Q: The target is a DUF4143 domain-containing protein from Sulfolobaceae: MISRVAVRAKDKGRVIENLVALKLFRDNQLKGLYYVKGKDFEVDFYDEINSRLLQVTYASDKIEEREIRSLLKAEEMLRAKELIVITYDIEGEEEREGKKIKLIPLYKFLLS

The starting minibinder is: MSEKERALKRAKEIIKNNPEYKKAFEEVKKDSEADDGEEYEYGEGPPGPSARKLLKKIKNGLILLVAILGVMAEDEEEAQ

All structures and effects discussed here are computed predictions rather than measurements.

The binder's loop residue Tyr42 rests against target Tyr35. Is p.Tyr42Asp worth making?

A: Probably not; binding is predicted to fall, so the starting design remains the incumbent. The variant cannot be placed reliably on the target, but a short, charged aspartate may be a poor replacement for an aromatic contact.

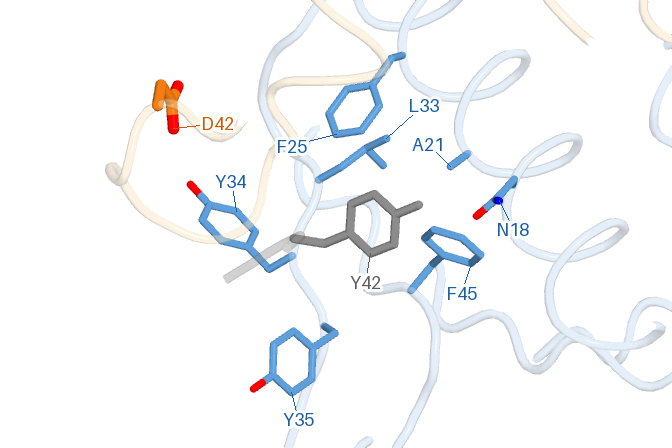
Binder p.Tyr42Asp overlaid on the earlier pose near target Tyr34 and Tyr35, with the old side chain gray, the new one orange and target residues blue. The close-ups each come from a single predicted structure, whose polar contacts are dashed; the description keeps to bonds found in a majority of the models.

Q: In binder helix 3, Ala51 grazes target Leu22 and Leu54 sits against it. How does binding shift, if at all, with p.Ala51Ser/p.Leu54Tyr?

A: It shifts sharply downward in the prediction, and no dependable pose emerges. Larger, more polar side chains may suit this hydrophobic spot badly, though neither substitution can be blamed alone.

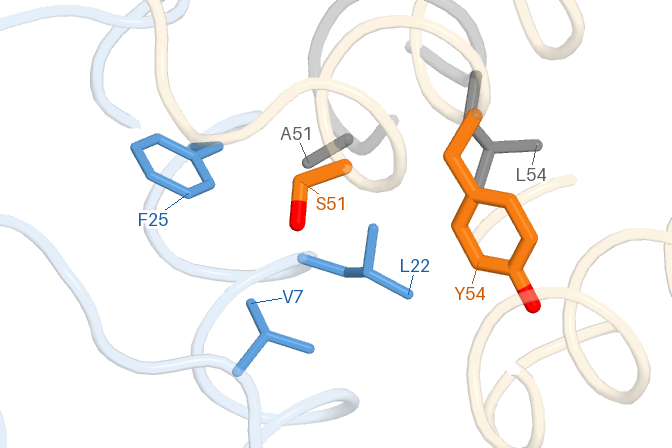
Binder p.Ala51Ser/p.Leu54Tyr with target Leu22 and Phe25.

Q: In binder helix 4, Leu64 contacts target Arg26 and Ala79 contacts target Lys12. Is binding lost with p.Leu64Gln/p.Ala79Trp?

A: Yes, predicted binding declines steeply. The new contacts are uncertain; the cost could come from losing leucine's nonpolar surface, adding tryptophan's bulk, or both.

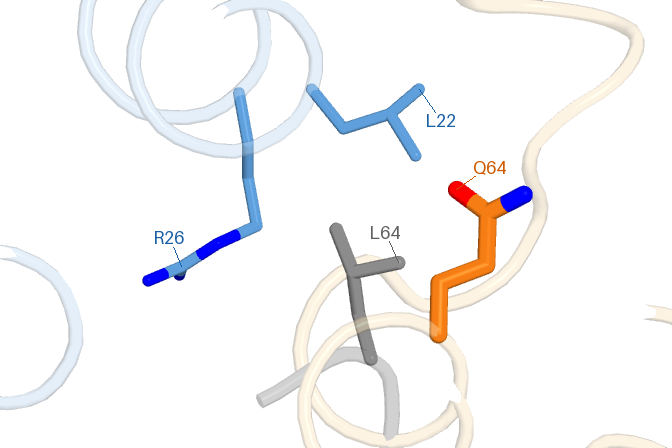
Binder p.Leu64Gln overlaid on the earlier pose, with target Leu22 and Arg26.

Q: Glu3, in binder helix 1, lies against target Tyr107. Would p.Glu3Trp make a stronger or weaker candidate?

A: Much weaker, the prediction suggests. There is no trustworthy pose to explain why.

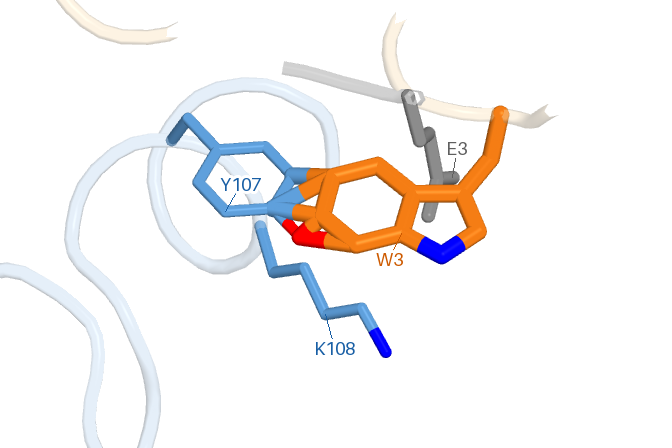
Binder p.Glu3Trp with target Tyr107 and Lys108.

Q: Is p.Ala79Glu, at the binder alanine touching target Lys12, likely to be harmful?

A: Yes, it is predicted to harm binding. Glutamate could in principle pair with lysine, but the model settles on no clear arrangement. A nearby opposite charge is apparently not enough.

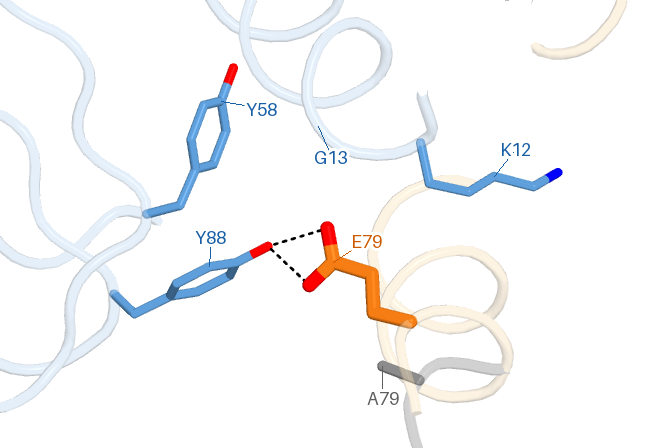
Binder p.Ala79Glu with target Lys12, Tyr58 and Tyr88.

Q: The binder's loop residue Tyr40 has no consistent target contact. Which direction does binding move with p.Tyr40Phe?

A: Downward, as modelled, leaving the starting design as incumbent. The pose is uncertain. The ring's polar group may matter, but the contacts don't show how.

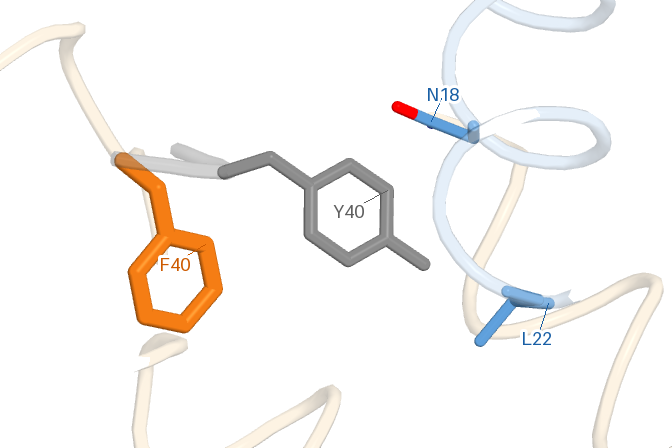
Binder p.Tyr40Phe overlaid on the earlier pose, with target Asn18 and Leu22.

Q: Asp31, in binder helix 2, only brushes target Asn18 and Leu22. Is p.Asp31Val worth it?

A: Probably, yes. A gain is predicted, and this becomes the incumbent. Val31 just skims target Asn18, but binder Leu55 and Ile58 gain backbone hydrogen bonds with target Arg26, and binder Lys56 meets target Leu30. The benefit may be indirect, with the binder settling better once this charge is gone.

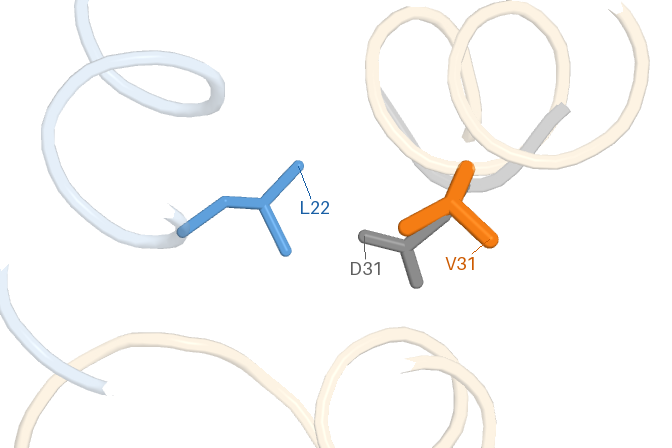
Binder p.Asp31Val with target Leu22.

Q: Besides that bond to Arg26, Leu55 in binder helix 3 touches target Leu22, Phe25 and Leu30. How does binding shift with p.Leu55Val?

A: Upward, by prediction, so it is carried forward. Val55 nestles against all four residues and the pose shifts. Binder Val28 and Val31 reach target Leu22, and Val31 gains a backbone hydrogen bond with target Asn18, while binder Pro47 and Ile58 lose their hold on target Phe25 and Arg26, respectively. A smaller hydrophobic side chain probably lets helix 2 draw closer.

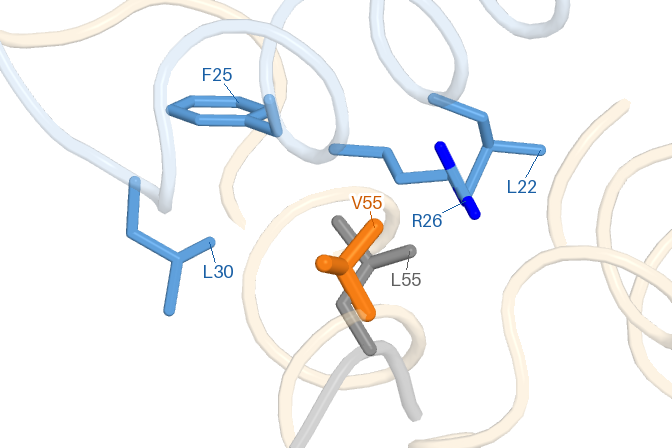
Binder p.Leu55Val with target Leu22, Phe25, Arg26 and Leu30.

Q: Asp75, in binder helix 4, touches target Lys12 and Val15. Is binding lost with p.Asp75Met?

A: No, a gain is expected, making this the incumbent. Met75 lies against target Val15, Ile16 and Tyr88, although binder Ala79 leaves target Lys12. The longer side chain seems to reach a largely nonpolar patch that aspartate cannot cover.

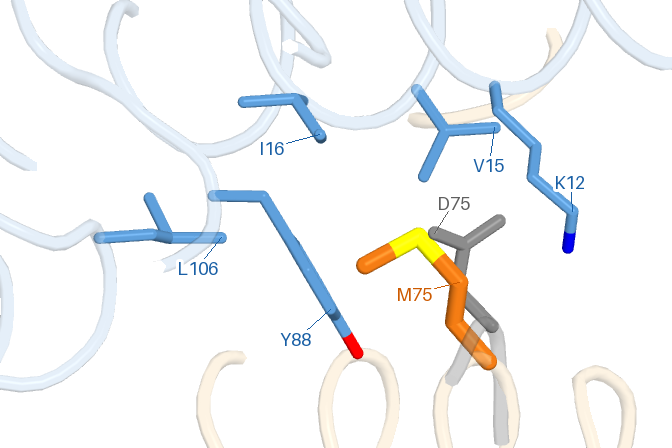
Binder p.Asp75Met with target Lys12, Val15, Ile16 and Tyr88.

Q: Ser32, in binder helix 2, touches target Val15 and Leu19 and has a backbone hydrogen bond with Asn18. The binder's loop residue Glu44 has no steady partner. Would p.Ser32Ala/p.Glu44Leu be stronger or weaker?

A: Stronger in the model, and both substitutions join the incumbent. Ala32 keeps the Asn18 and Leu19 contacts, while Leu44 settles among target Tyr34, Val36, Tyr46 and Leu78. Binder Tyr42 gains target Gly38 and Lys39, and binder Gly43 bonds backbone to backbone with target Lys37. Leucine plausibly anchors the loop in a hydrophobic patch, but its effect isn't separated from alanine's.

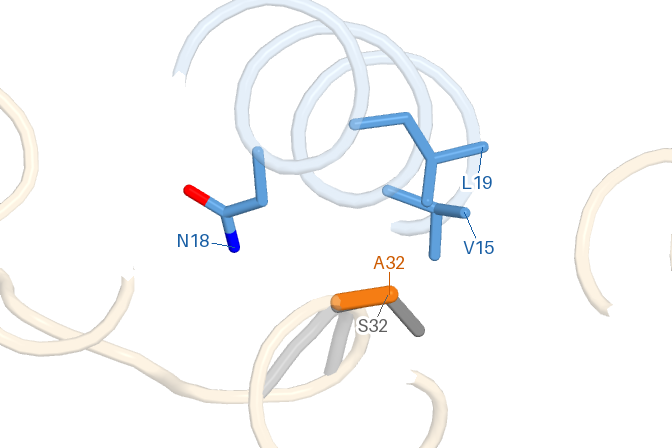
Binder p.Ser32Ala with target Val15, Asn18 and Leu19.

Q: Binder Glu3 still rests on target Tyr107. Is p.Glu3Gln likely to be harmful?

A: No, it is predicted to be neutral, and the incumbent stays. Gln3 only grazes Tyr107; binder Pro47 gains target Tyr35, and binder Asp35 loses target Arg14. The charge at position 3 appears dispensable.

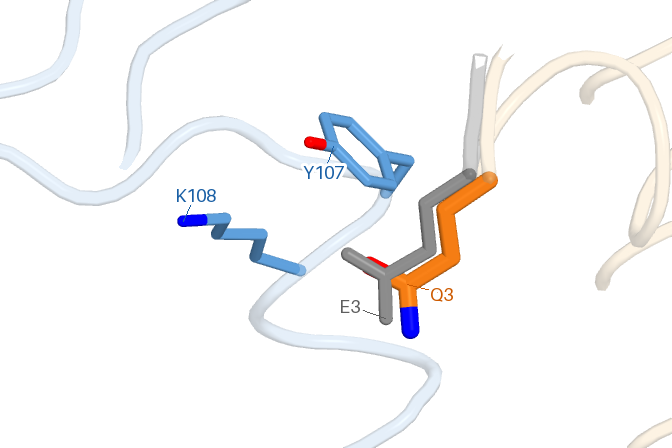
Binder p.Glu3Gln with target Tyr107 and Lys108.

Q: Gly61, in binder helix 4, scarcely reaches target Arg26. Which way does binding move with p.Gly61Asp?

A: Nowhere; predicted binding stays about flat, so glycine remains. Asp61 forms a salt bridge with Arg26, and binder Glu41 and Val55 add backbone hydrogen bonds, while binder Asp35 leaves target Arg14. The cost of stripping water from the charges may offset their pairing.

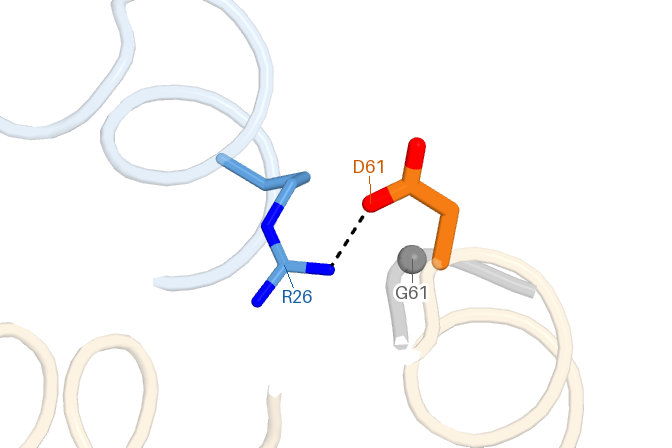
Binder p.Gly61Asp with target Arg26.

Q: Binder Ala51 now sits against target Ala21, Leu22 and Phe25, and binder Leu54 against Leu22. Is p.Ala51Met/p.Leu54Met worthwhile?

A: Probably not; binding is predicted to fall sharply. The methionines keep those contacts and Met51 adds target Asn18, but binder Val28 and Val31 lose target Leu22, and Val31 loses its Asn18 bond. Crowding may displace helix 2, though the two substitutions' effects cannot be separated.

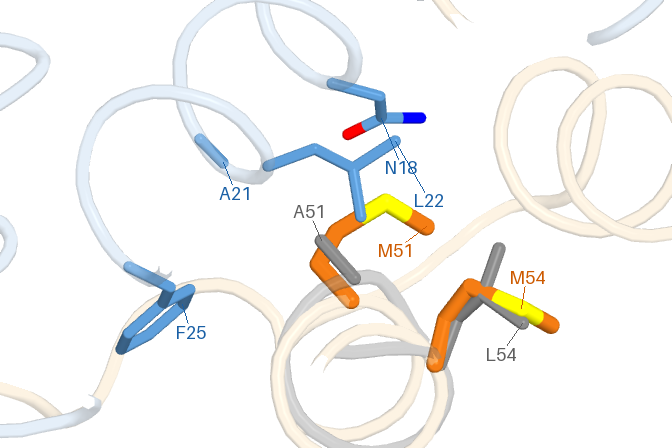
Binder p.Ala51Met/p.Leu54Met with target Asn18, Ala21, Leu22 and Phe25.

Q: The binder's loop residue Asp35 leans on target Arg14. Does binding shift with p.Asp35Leu?

A: No real shift is predicted, so the incumbent stands. Leu35 touches the same arginine, suggesting this contact doesn't depend on charge.

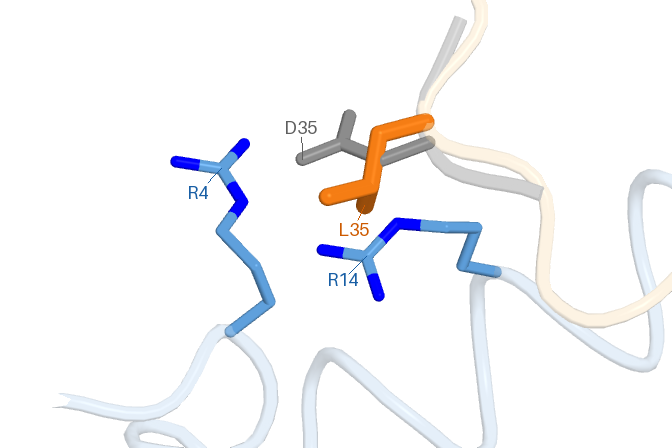
Binder p.Asp35Leu with target Arg4 and Arg14.

Q: Binder Glu3 touches target Tyr107, and Gly45 in the binder's loop bonds backbone to backbone with target Tyr35. Is binding lost with p.Glu3Tyr/p.Gly45Trp?

A: No, it is preserved in the model, and the incumbent is unchanged. Tyr3 contacts target Leu111 instead, and Trp45 keeps the bond while resting on Tyr35. Binder Asp35 and Tyr42 lose target Arg14 and Lys37, respectively, so gains and losses may cancel.

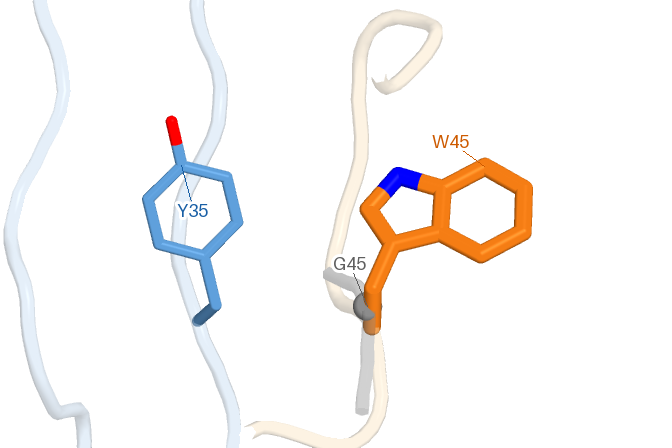
Binder p.Gly45Trp with target Tyr35.

Q: Binder Tyr40 now lies against target Tyr35 and Lys37. Would p.Tyr40His be stronger or weaker?

A: Neither; it is predicted to be equivalent, and tyrosine stays. His40 keeps both contacts. A ring with a polar group may suffice, although phenylalanine fared worse in a different background, which limits the comparison.

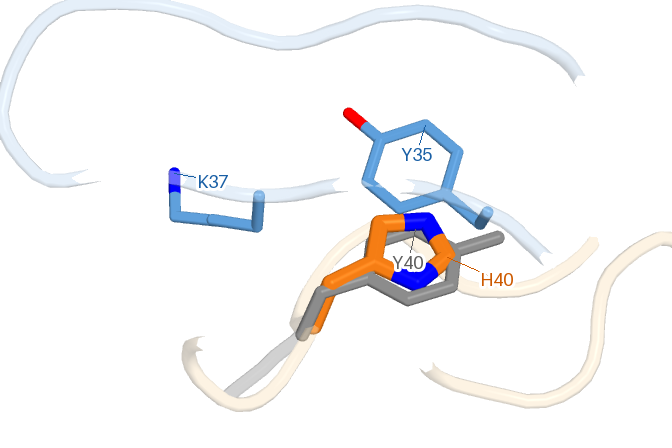
Binder p.Tyr40His with target Tyr35 and Lys37.

Q: Binder Val55 contacts target Leu22, Phe25, Arg26 and Leu30. Is p.Val55Glu likely to be harmful?

A: Yes, a large loss is predicted. Glu55 gains a salt bridge and a backbone hydrogen bond with Arg26, but both it and binder Val31 lose target Leu22, and binder Asp35 loses target Arg14. Charge pairing apparently cannot replace the hydrophobic fit.

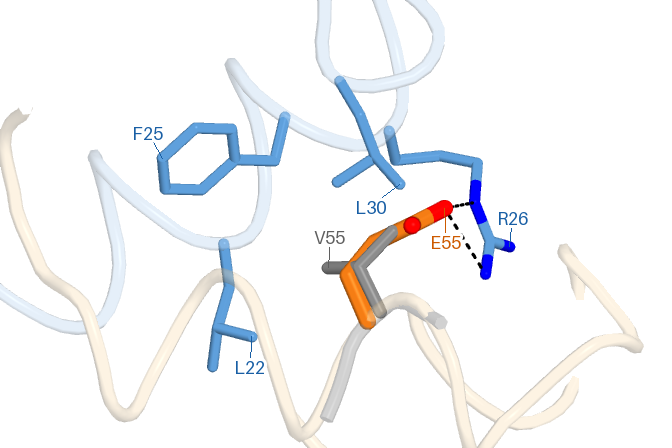
Binder p.Val55Glu with target Leu22, Phe25, Arg26 and Leu30.

Q: Glu33, in binder helix 2, brushes target Arg14 and Asn18, while binder Met75 touches target Lys12, Val15, Ile16 and Tyr88. Which direction does binding move with p.Glu33Gly/p.Met75Glu?

A: It stays about level in the prediction, so neither is kept. Gly33 grazes Arg14. Glu75 retains Val15 and trades Ile16 and Tyr88 for a salt bridge and backbone hydrogen bond with Lys12, while binder Ala32 moves from target Leu19 to Val15. The polar bonds may compensate for lost packing, though the paired substitution clouds that reading.

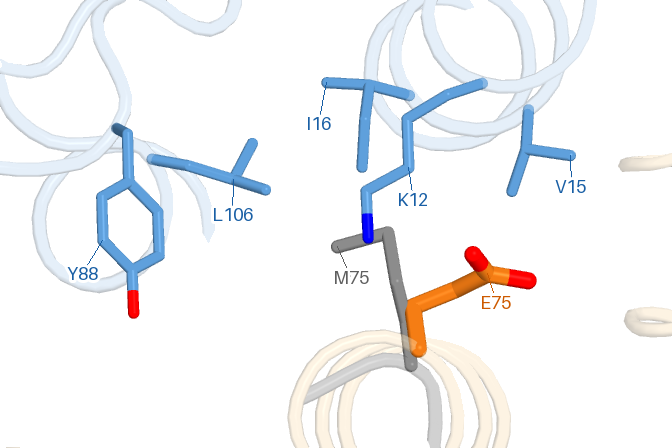
Binder p.Met75Glu with target Lys12, Val15, Ile16 and Tyr88.

Q: Which design ranks best overall?

A: The variant carrying p.Asp31Val/p.Ser32Ala/p.Glu44Leu/p.Leu55Val/p.Asp75Met, which has a confidently modelled interface and is predicted to bind far better than the start: MSEKERALKRAKEIIKNNPEYKKAFEEVKKVAEADDGEEYEYGLGPPGPSARKLVKKIKNGLILLVAILGVMAEMEEEAQ

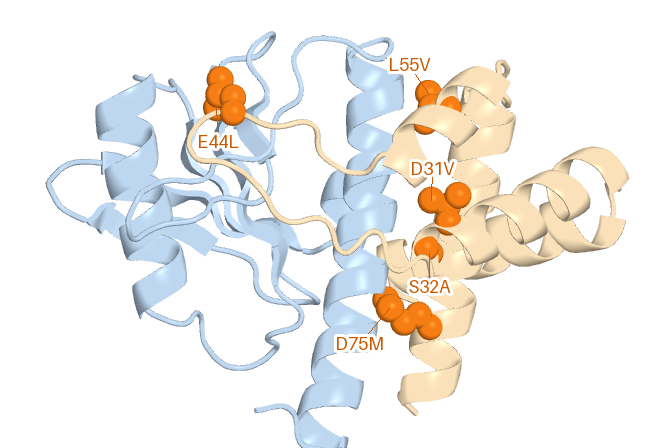
The final complex, with the target pale blue, the binder pale orange and side chains that differ from the start as orange spheres.

Q: What does this target want from a binder?

A: The predictions favor close nonpolar packing around target Leu19, Leu22 and Phe25, supplied by the binder's compact Val28, Val31, Ala32, Ala51 and Val55 alongside Leu54. On binder helix 4, hydrophobic Ile68, Leu69 and Met72 cover target Leu106, Tyr107, Leu110 and Leu111, and position 75 seems to want more reach than aspartate offers. In the binder's loop, the favored arrangement has Leu44 in a hydrophobic patch, backbone bonds on either side, tyrosine at 42 and a polar ring at 40.

They disfavor acidic residues at binder positions 42, 55 and 79, tryptophan at 3, enlarging Ala51 while replacing Leu54, and p.Leu64Gln/p.Ala79Trp. No variant with a new salt bridge improves predicted binding, so preserving the fit around target Leu22 looks the better priority.